Student: The target is the DUF1934 domain-containing protein from Fusibacter, and the binder is a 90-residue minibinder. Here are the two sequences we begin with.
Target: MNEILIKVSSKITNGLGETEEMTLYANAQAQIKEGSQYLIYEESEITGMEGTKTMLKYDGIHLSIKRFGNVSSNLRISLNETHENHYRTPYGVFTMITKGNLIRWQEVPLEIDIDYDLDILGNNDKTHISIEIRENQ
Starting design: MSEKDKKILEYLENVVNNIVREMEAKGQEEEAEKVKEEAKKAKTLLELAKVALDYLEKAKDYFPDKRFYVILLLNLRTEIKKLEEEEAAQ

Predicted structure:
């Protein structure tokens, strides 16, 4: 695995146009294995999840975003398809529907762009999420 | 109650329950009881959504997953706006 410095930029926008942004700098490990692209990095206090590791996996069709640690989750995203996902807390389960709008994963230099809609409990109230990952030079 | 309304209710109940449980985990039992009492008084989805928003904003520091907190907050604001528009159209 190659260790690289990355900048992860997240933008969350609701149906009213209200936007929140988060930026994380991390050491990441990138790997290609069995036809899939992987990126693993540790979350920080910026996201409240210090000690949690995030893994992105892309096989050219499905992107998964998995978190391992004090917070555990798995989101599945693919272009123009909906996926039902369950976000589990100690206190309950939220049903989340994803629909991918853009998935782009370039290896050299590392550039990842993910754009998807997220709907909690399957209604017309969609949150738009974009994630941009770049090597921090 | 419509299938749409059942899903909204389920979402709002999950939000309220997470707020209550996070407060209890942090030793804020009196405030958690206030949330439960206010939620019980709600007679409409809009009333319940407003209770959820008020207490979600107050519970910001109790949520360990800040990304998830932001998603809930932004989604709840949109839901309230939609419910307000629906009541105004009746």
């Amino acid at each position: 695995m190659n260790e690289i410095l990355i900048k992860v930029s997240s933008k969350i926008t609701n149906g009213l146009g209200e936007t929140e942004e988060m930026t994380l700098y991390a050491n990441a490990q990138a790997q290609i294995k069995e036809g899939s692209q992987y990126l693993i990095y540790e979350e920080s206090e910026i996201t409240g999840m210090e000690g949690t590791k995030t893994m992105l996996k892309y096989d050219g069709i499905h992107l998964s975003i998995k978190r391992f640690g004090n917070v555990s989750s798995n989101l599945r995203i693919s272009l123009n398809e909906t996926h039902e996902n369950h976000y589990r807390t100690p206190y309950g389960v939220f049903t989340m529907i994803t629909k991918g709008n853009l998935i782009r994963w370039q290896e050299v230099p590392l550039e990842i762009d993910i754009d998807y809609d997220l709907d909690i409990l399957g209604n017309n109230d969609k949150t738009h999420i974009s994630i941009e990952i770049r090597e921090n030079q | 109650m419509s299938e749409k309304d059942k899903k909204i209710l389920e979402y709002l109940e999950n939000v309220v329950n997470n707020i209550v449980r996070e407060m209890e985990a942090k030793g804020q039992e009196e405030e958690a009881e206030k949330v439960k009492e206010e939620a019980k008084k709600a007679k409409t989805l809009l009333e319940l959504a407003k209770v959820a928003l008020d207490y979600l904003e107050k519970a910001k520091d109790y949520f360990p997953d800040k990304r998830f907190y932001v998603i809930l907050l932004l989604n709840l604001r949109t839901e309230i706006k939609k419910l307000e528009e629906e009541e105004a159209a009746q």
How does the starting design sit on the target?

Tutor: It uses two helices, helix 1 and helix 4, plus the loop leading into helix 4. From helix 1, the binder's Y11, N14, V15 and N18 pack on the target's F94, while N14 and N17 hydrogen-bond to the backbone of V93 and Y91. From the loop, D65 hydrogen-bonds to Y87. On helix 4, F68 packs on Y87, F94 and M96, V70 and L74 pack on I12 and E20, and R77 forms a salt bridge with E18. Every structure we discuss, and every gain, loss or tie in binding, is a computational estimate, not a measurement.

Student: The first trial is K7M/N17S/E22A/L72P: three edits on helix 1 and one on helix 4. Is this variant predicted to strengthen or weaken binding to the target?

Tutor: Predicted to weaken it, and by a lot, so the starting design remains the best design so far. N17 was bonded to the backbone of the target's Y91, E22 packed on Y91, L72 packed on F94, and K7 only grazed L121 and G122. With the edits, the model finds no dependable placement for the binder. Proline tends to break helices, so L72P is a likely suspect, but four edits came together and none can be singled out.

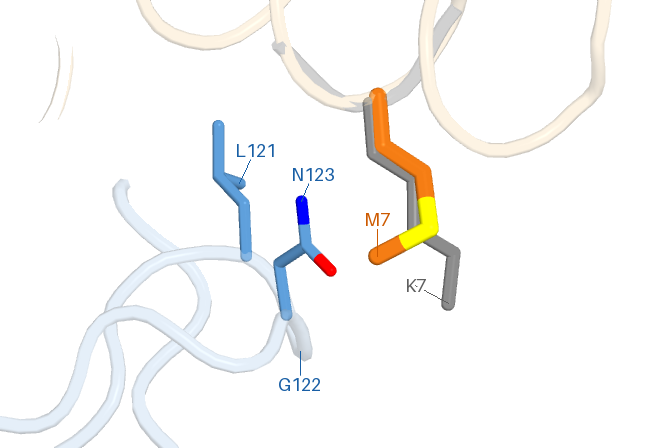
K7M, with the old side chain in gray, the new one in orange and the target's L121, G122 and N123 in blue, laid onto the earlier design's pose. In every panel, a dashed line is a polar contact in that particular model; only those that persist from model to model count as bonds in the text.

Student: Next, K4R/P64E, with one edit early in helix 1 and one in the loop before helix 4. Could you give me your verdict: a help, a hindrance, or neither?

Tutor: Neither, really; predicted binding stays about the same, and the edits are not kept. K4 only brushed the target's N123, and R4 finds no lasting contact. P64 lightly touched T47, G48 and M49, and E64 does the same while also reaching N70. Both positions contribute little contact before or after, which probably explains the small effect.

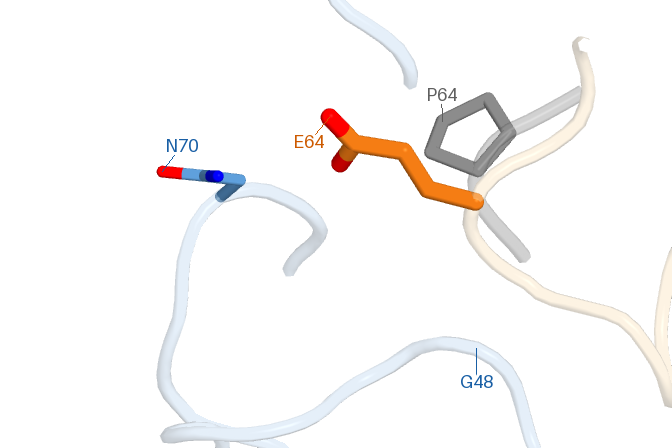
P64E, with the target's G48 and N70.

Student: K66F/F68Y/V70M/K82Q puts four edits on helix 4. Does it help or hurt?

Tutor: It hurts, by prediction, and the best design so far is unchanged. F68 packed on the target's Y87, F94 and M96; Y68 keeps only M96. M70 holds E20 but loses I12. F66 keeps the backbone bond to T47 and packs on M22, while Q82 trades a bond to the backbone of N124 for one to D125. Helix 1 suffers too, as N14 loses its bond to V93. Tyrosine's added polar group may suit this greasy patch less well, though the four edits share the blame.

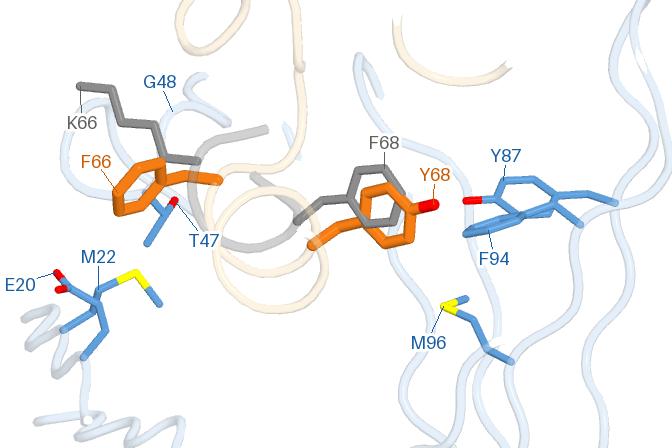
K66F and F68Y, with the target's E20, M22, T47, G48, Y87, F94 and M96.

Student: Now D65S/T78K, in the loop and on helix 4. Is it predicted to strengthen or weaken binding?

Tutor: Predicted to weaken it, so neither edit is carried forward. S65 still packs on the target's M49 but loses D65's hydrogen bond to Y87. K78 gives up T78's hydrogen bond to N14, gaining a salt bridge with D125 and packing on L16. Perhaps the new charge pair doesn't repay the two lost hydrogen bonds, but the trial can't separate the edits.

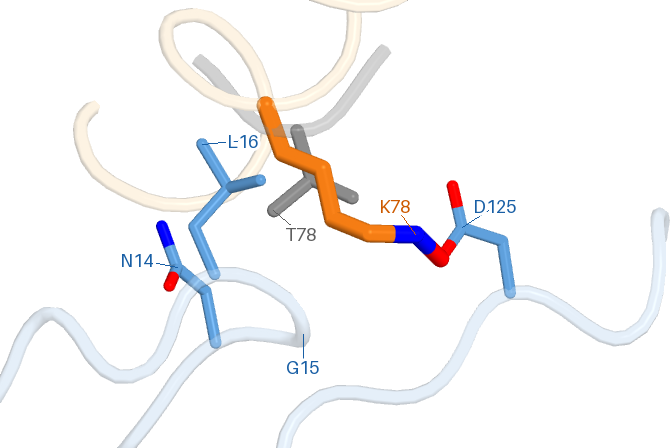
T78K, with the target's N14, G15, L16 and D125.

Student: E22L/R77A changes one residue on helix 1 and one on helix 4. A help, a hindrance, or neither?

Tutor: A hindrance, according to the prediction, and the best design so far stands. L22 packs on the target's Y91, just as E22 did. R77, though, had a salt bridge with E18, and A77 merely skims N14, L16 and E18. N17 also loses its bond to the backbone of Y91. Alanine has no charge to offer E18, which is a plausible reason for the loss.

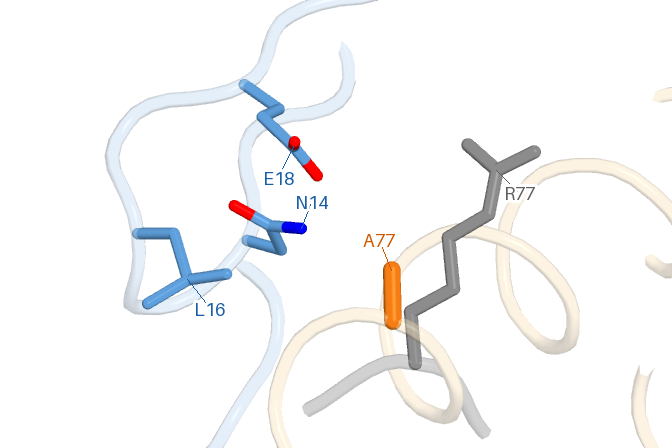
R77A, with the target's N14, L16 and E18.

Student: What about N14E/K66M/F68D/K82R, with N14 on helix 1 and the rest on helix 4? Does it help or hurt?

Tutor: It is predicted to hurt badly, and it is dropped. The model can no longer place the binder reliably, so there are no new contacts to read. What was at stake is clear: N14's bond to the backbone of the target's V93, F68's packing on Y87, F94 and M96, K66's backbone bond to T47, and K82's bond to the backbone of N124. A charged aspartate is probably a poor replacement for a ring in that greasy patch, but the other three edits may matter as well.

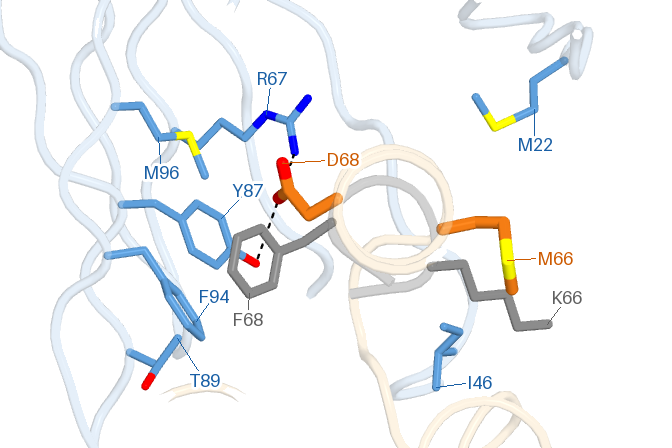
F68D and K66M, with the target's M22, I46, R67, Y87, T89, F94 and M96.

Student: K66L/E79I, both on helix 4. Is this variant predicted to strengthen or weaken binding?

Tutor: Neither; predicted binding stays about the same, and the edits are not adopted. L66 keeps everything K66 had: the backbone bond to the target's T47 and packing on T47 and G48. E79 sat near D125, a like charge, and I79 just touches N123. Because position 66 bonds through its backbone, its side chain may be fairly free to vary.

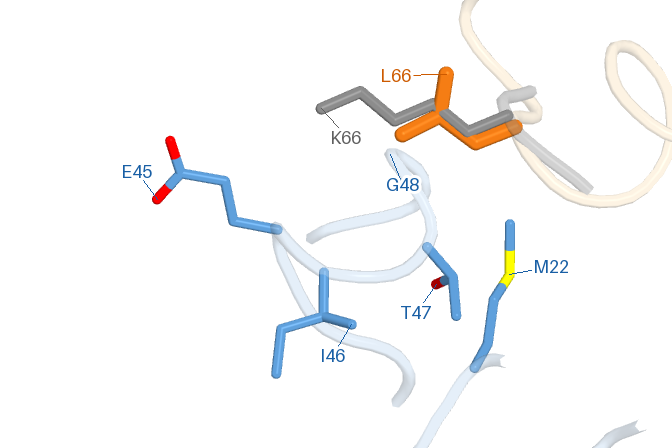
K66L, with the target's M22, E45, I46, T47 and G48.

Student: K4V/R77Q pairs an edit on helix 1 with one on helix 4. What is your verdict: help, hindrance, or neither?

Tutor: A predicted hindrance, so the best design so far keeps its place. Q77 loses the salt bridge with the target's E18 and only skims N14, L16 and E18. V4 makes no lasting contact, where K4 made little. E79 picks up a hydrogen bond to N123, apparently not enough to compensate. Glutamine is polar but uncharged, so it can't replace arginine's charge pairing. R77A lost the same salt bridge and also came out weaker, albeit with a different partner edit.

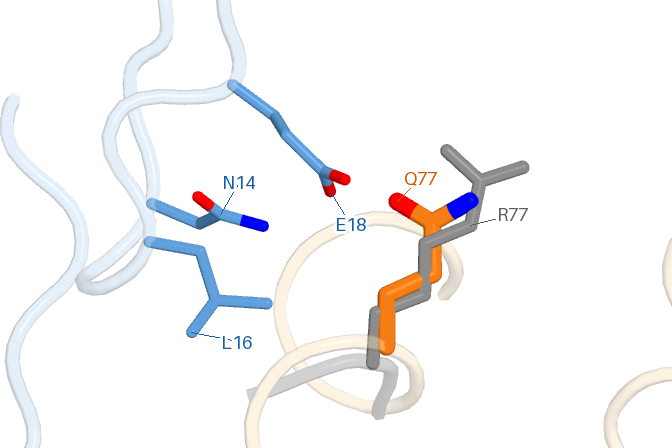
R77Q, with the target's N14, L16 and E18.

Student: A25D/L72I, on helix 1 and helix 4. Does it help or hurt?

Tutor: It helps, by prediction, and both edits are carried forward into a new best design so far. The contacts hardly explain why. D25 brushes the target's Y91 as lightly as A25 did, and I72 packs on F94 as L72 did. The gain belongs to the pair, with no way to divide it.

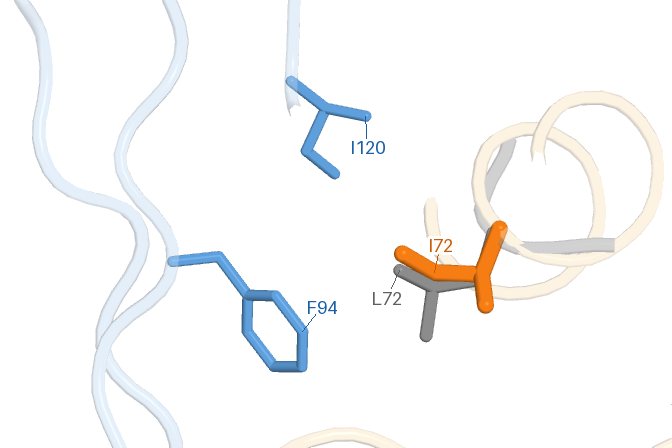
L72I, with the target's F94 and I120.

Student: R67E/F68N edits two neighbors on helix 4. The target has an R67 too, so please keep them apart. Stronger or weaker?

Tutor: Predicted to be weaker, and the best design so far holds. The binder's R67 packed on the target's M22 and T47 and paired with E43, but sat near the target's own R67, a like charge. E67 pairs with that target arginine instead, yet gives up E43 and T47. N68 just touches Y87, losing F94 and M96, and the whole pose shifts. A small polar side chain probably can't replace the phenylalanine's packing, whatever E67 gains.

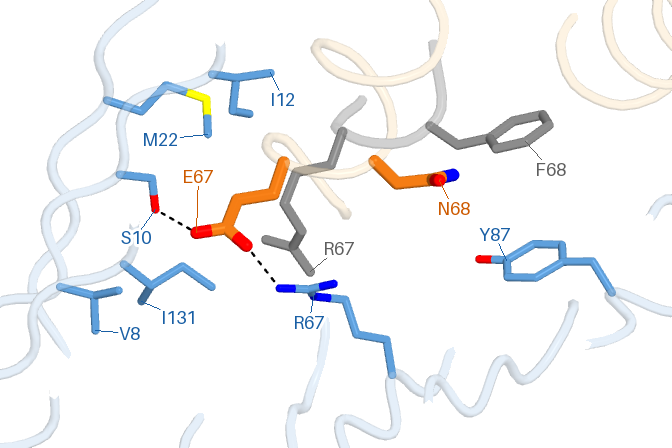
R67E and F68N, with the target's V8, S10, I12, M22, R67, Y87 and I131.

Student: K7T/K81L, on helix 1 and helix 4: a help, a hindrance, or neither?

Tutor: A hindrance, as predicted, and neither edit is kept. The contacts don't account for it. T7 packs on the target's G122, which K7 only grazed, and L81 packs on L16 just as K81 did. Nothing obvious is lost, so the cause stays open.

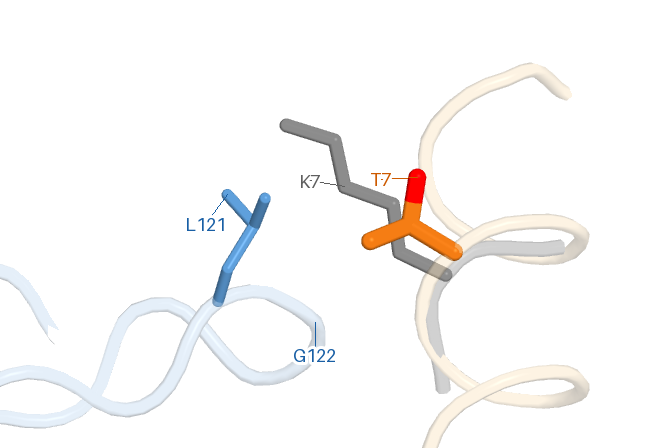
K7T, with the target's L121 and G122.

Student: N14D/R21Y, both on helix 1. Does it help or hurt?

Tutor: Neither, by prediction, so the best design so far is unchanged. D14 still packs on the target's F94 but loses N14's bond to the backbone of V93. Y21 packs on P90 as well as Y91, where R21 had Y91 alone. The wider packing may offset the missing bond.

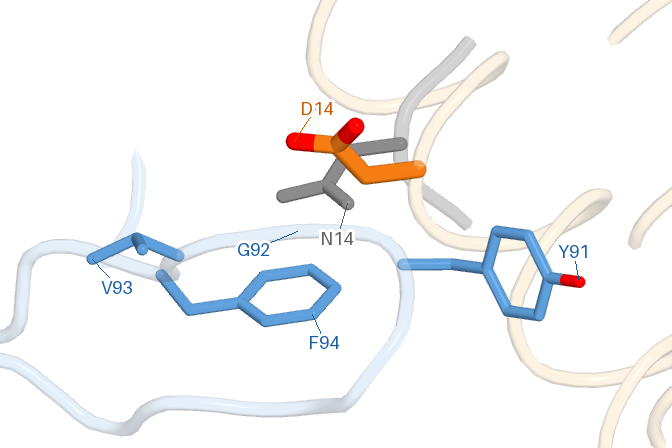
N14D, with the target's Y91, G92, V93 and F94.

Student: K4Q/R21H/R67Y/T78V has two edits on helix 1 and two on helix 4. Is it predicted to strengthen or weaken binding?

Tutor: Predicted to strengthen it, and all four edits are carried forward. Y67 gives up the salt bridge with the target's E43 but packs on S10, M22, T47, M49 and the target's R67. V78 swaps T78's hydrogen bond to N14 for packing on N14, L16 and D125. H21 stays on Y91, and Q4 only brushes L121 and N123. At 67, a large aromatic ring without a positive charge likely suits a surface that includes an arginine, but the gain belongs to all four edits together.

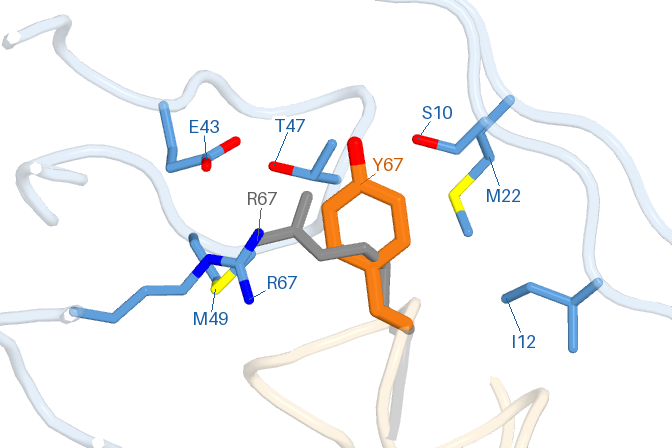
R67Y, with the target's S10, I12, M22, E43, T47, M49 and R67.

Student: E22F/L73K, on helix 1 and helix 4. Help, hindrance, or neither?

Tutor: A help, by prediction, and both edits join the best design so far. F22 packs on the target's T89 and Y91, where E22 barely met Y91. K73 forms a salt bridge with E20, where L73 had no lasting contact. An aromatic side chain near a tyrosine and a positive charge near a glutamate both make chemical sense, though their shares of the gain are unknown.

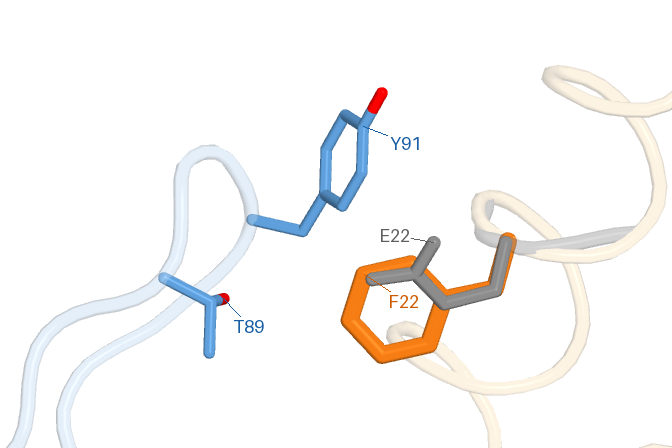
E22F, with the target's T89 and Y91.

Student: V70I/E79G, both on helix 4. Does it help or hurt?

Tutor: Neither; predicted binding is about level, and the edits are left out. I70 packs on the target's I12 and E20 exactly as V70 does, as might be expected of two similar greasy side chains. G79 drops E79's packing on L121 and its hydrogen bond to N123, but also removes a like charge near D125. K82 loses its salt bridge with D125, while N75 gains a bond to N123.

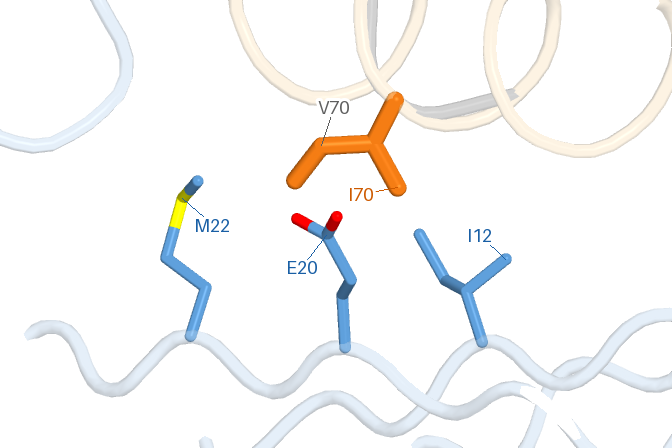
V70I, with the target's I12, E20 and M22.

Student: Y67R/F68Y returns position 67 to arginine and changes its neighbor. Stronger or weaker?

Tutor: Weaker, by prediction, so Y67 and F68 stay. The binder's R67 regains the salt bridge with the target's E43 but loses packing on S10 and M49, and again sits near the target's R67. Y68 keeps Y87, F94 and M96 but loses T89. The returning like charge and the reduced packing are the probable reasons, with both edits involved.

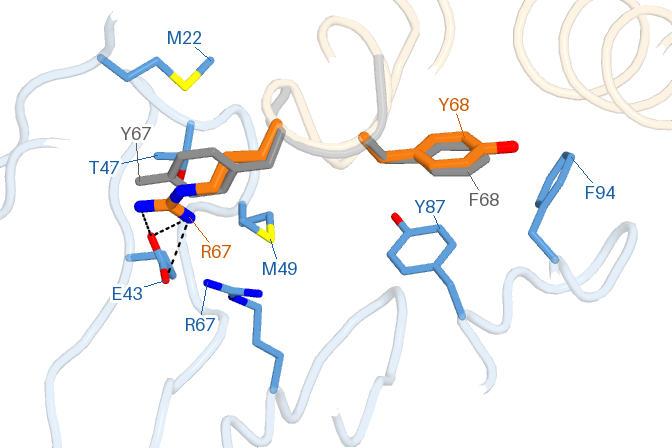
Y67R and F68Y, with the target's M22, E43, T47, M49, R67, Y87 and F94.

Student: D25M/D65E, on helix 1 and in the loop. What is your verdict?

Tutor: A predicted hindrance, and the best design so far remains. D25 now hydrogen-bonds to the target's Y91 and packs on it; M25 merely touches N70. E65 loses D65's hydrogen bond to Y87 and its packing on M49, and lies near E43, a like charge, despite new packing on T52 and R67. N14 and N17 also lose their backbone bonds. Lost polar contacts and that repulsion plausibly add up.

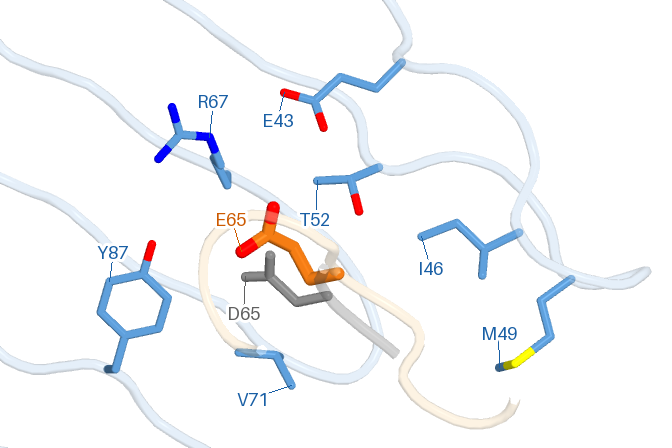
D65E, with the target's E43, I46, M49, T52, R67, V71 and Y87.

Student: K66Q/F68W, both on helix 4. Does it help or hurt?

Tutor: Neither, by prediction, and the edits are not carried forward. Q66 keeps the backbone bond to the target's T47 and packing on M22 and T47, losing only G48. W68 keeps Y87, F94 and M96 but loses T89. Tryptophan is another large, mostly greasy aromatic, which may be why it is tolerated.

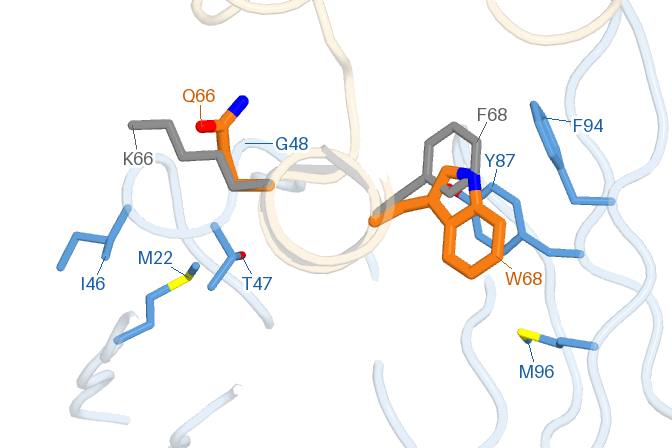
K66Q and F68W, with the target's M22, I46, T47, G48, Y87, F94 and M96.

Student: N14L/D65T/K81M/K82Y spans helix 1, the loop and helix 4. Is it predicted to strengthen or weaken binding?

Tutor: Predicted to weaken it, so none of the four is kept. L14 packs on the target's G92 and F94 but loses the bond to the backbone of V93. T65 only skims T52 and Y87, without D65's hydrogen bond. M81 still packs on L16, but Y82 moves to N124 and loses K82's salt bridge with D125. Losing several polar contacts at once is a reasonable explanation, though no single edit can be blamed.

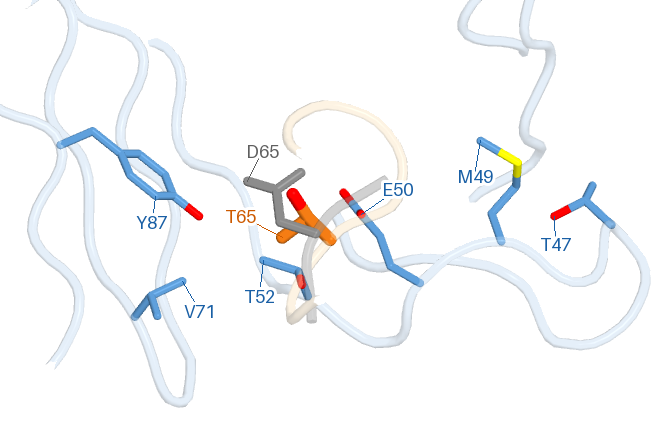
D65T, with the target's T47, M49, E50, T52, V71 and Y87.

Student: Which design stands as the overall best, and what does it carry?

Tutor: The one reached with E22F/L73K. Relative to the start it holds K4Q, R21H, E22F, A25D, R67Y, L72I, L73K and T78V, and its binding is predicted to be far stronger.
Final design: MSEQDKKILEYLENVVNNIVHFMEDKGQEEEAEKVKEEAKKAKTLLELAKVALDYLEKAKDYFPDKYFYVIIKLNLRVEIKKLEEEEAAQ

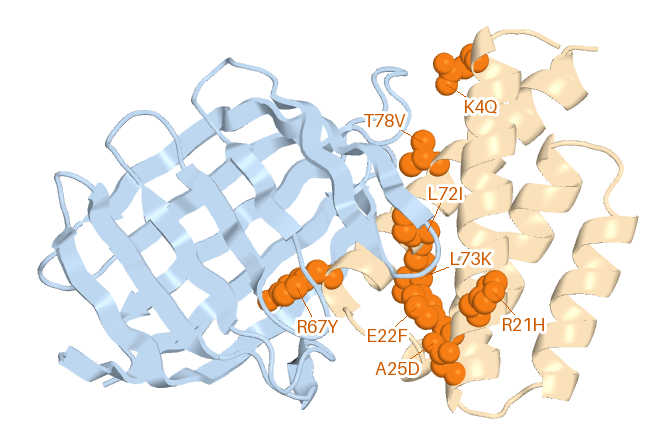
The whole final complex, with the target in pale blue, the binder in pale orange and the side chains that differ from the start as orange spheres.

Student: So what does this target want from a binder?

Tutor: The predictions favor a large greasy aromatic at 68, against the target's Y87, F94 and M96. Phenylalanine or tryptophan serves, while tyrosine, asparagine and aspartate all appeared in weaker variants. At 67 they favor tyrosine over arginine or glutamate. Position 70 takes valine or isoleucine over I12, and 72 takes isoleucine on F94; proline there is best avoided.

Charge matters around the edges. Arginine at 77 faces E18, and both replacements came out weaker. Lysine at 73 can meet E20, and lysine at 82 can meet D125. Aspartate at 65 bonds to Y87, and serine, threonine and glutamate each lost that bond in weaker variants. On helix 1, the best design has phenylalanine at 22 and aspartate at 25, both near Y91, and asparagine at 14 and 17 bonding to the target's backbone. Aspartate at 14 was tolerated; glutamate and leucine came in weaker variants.

Position 66 seems forgiving, since leucine and glutamine changed little. Avoid giving up polar bonds without a return, or placing like charges near the target's E43 or R67. Hold all this with some doubt: every trial combined edits, so these are patterns across predictions, not proven effects of single residues.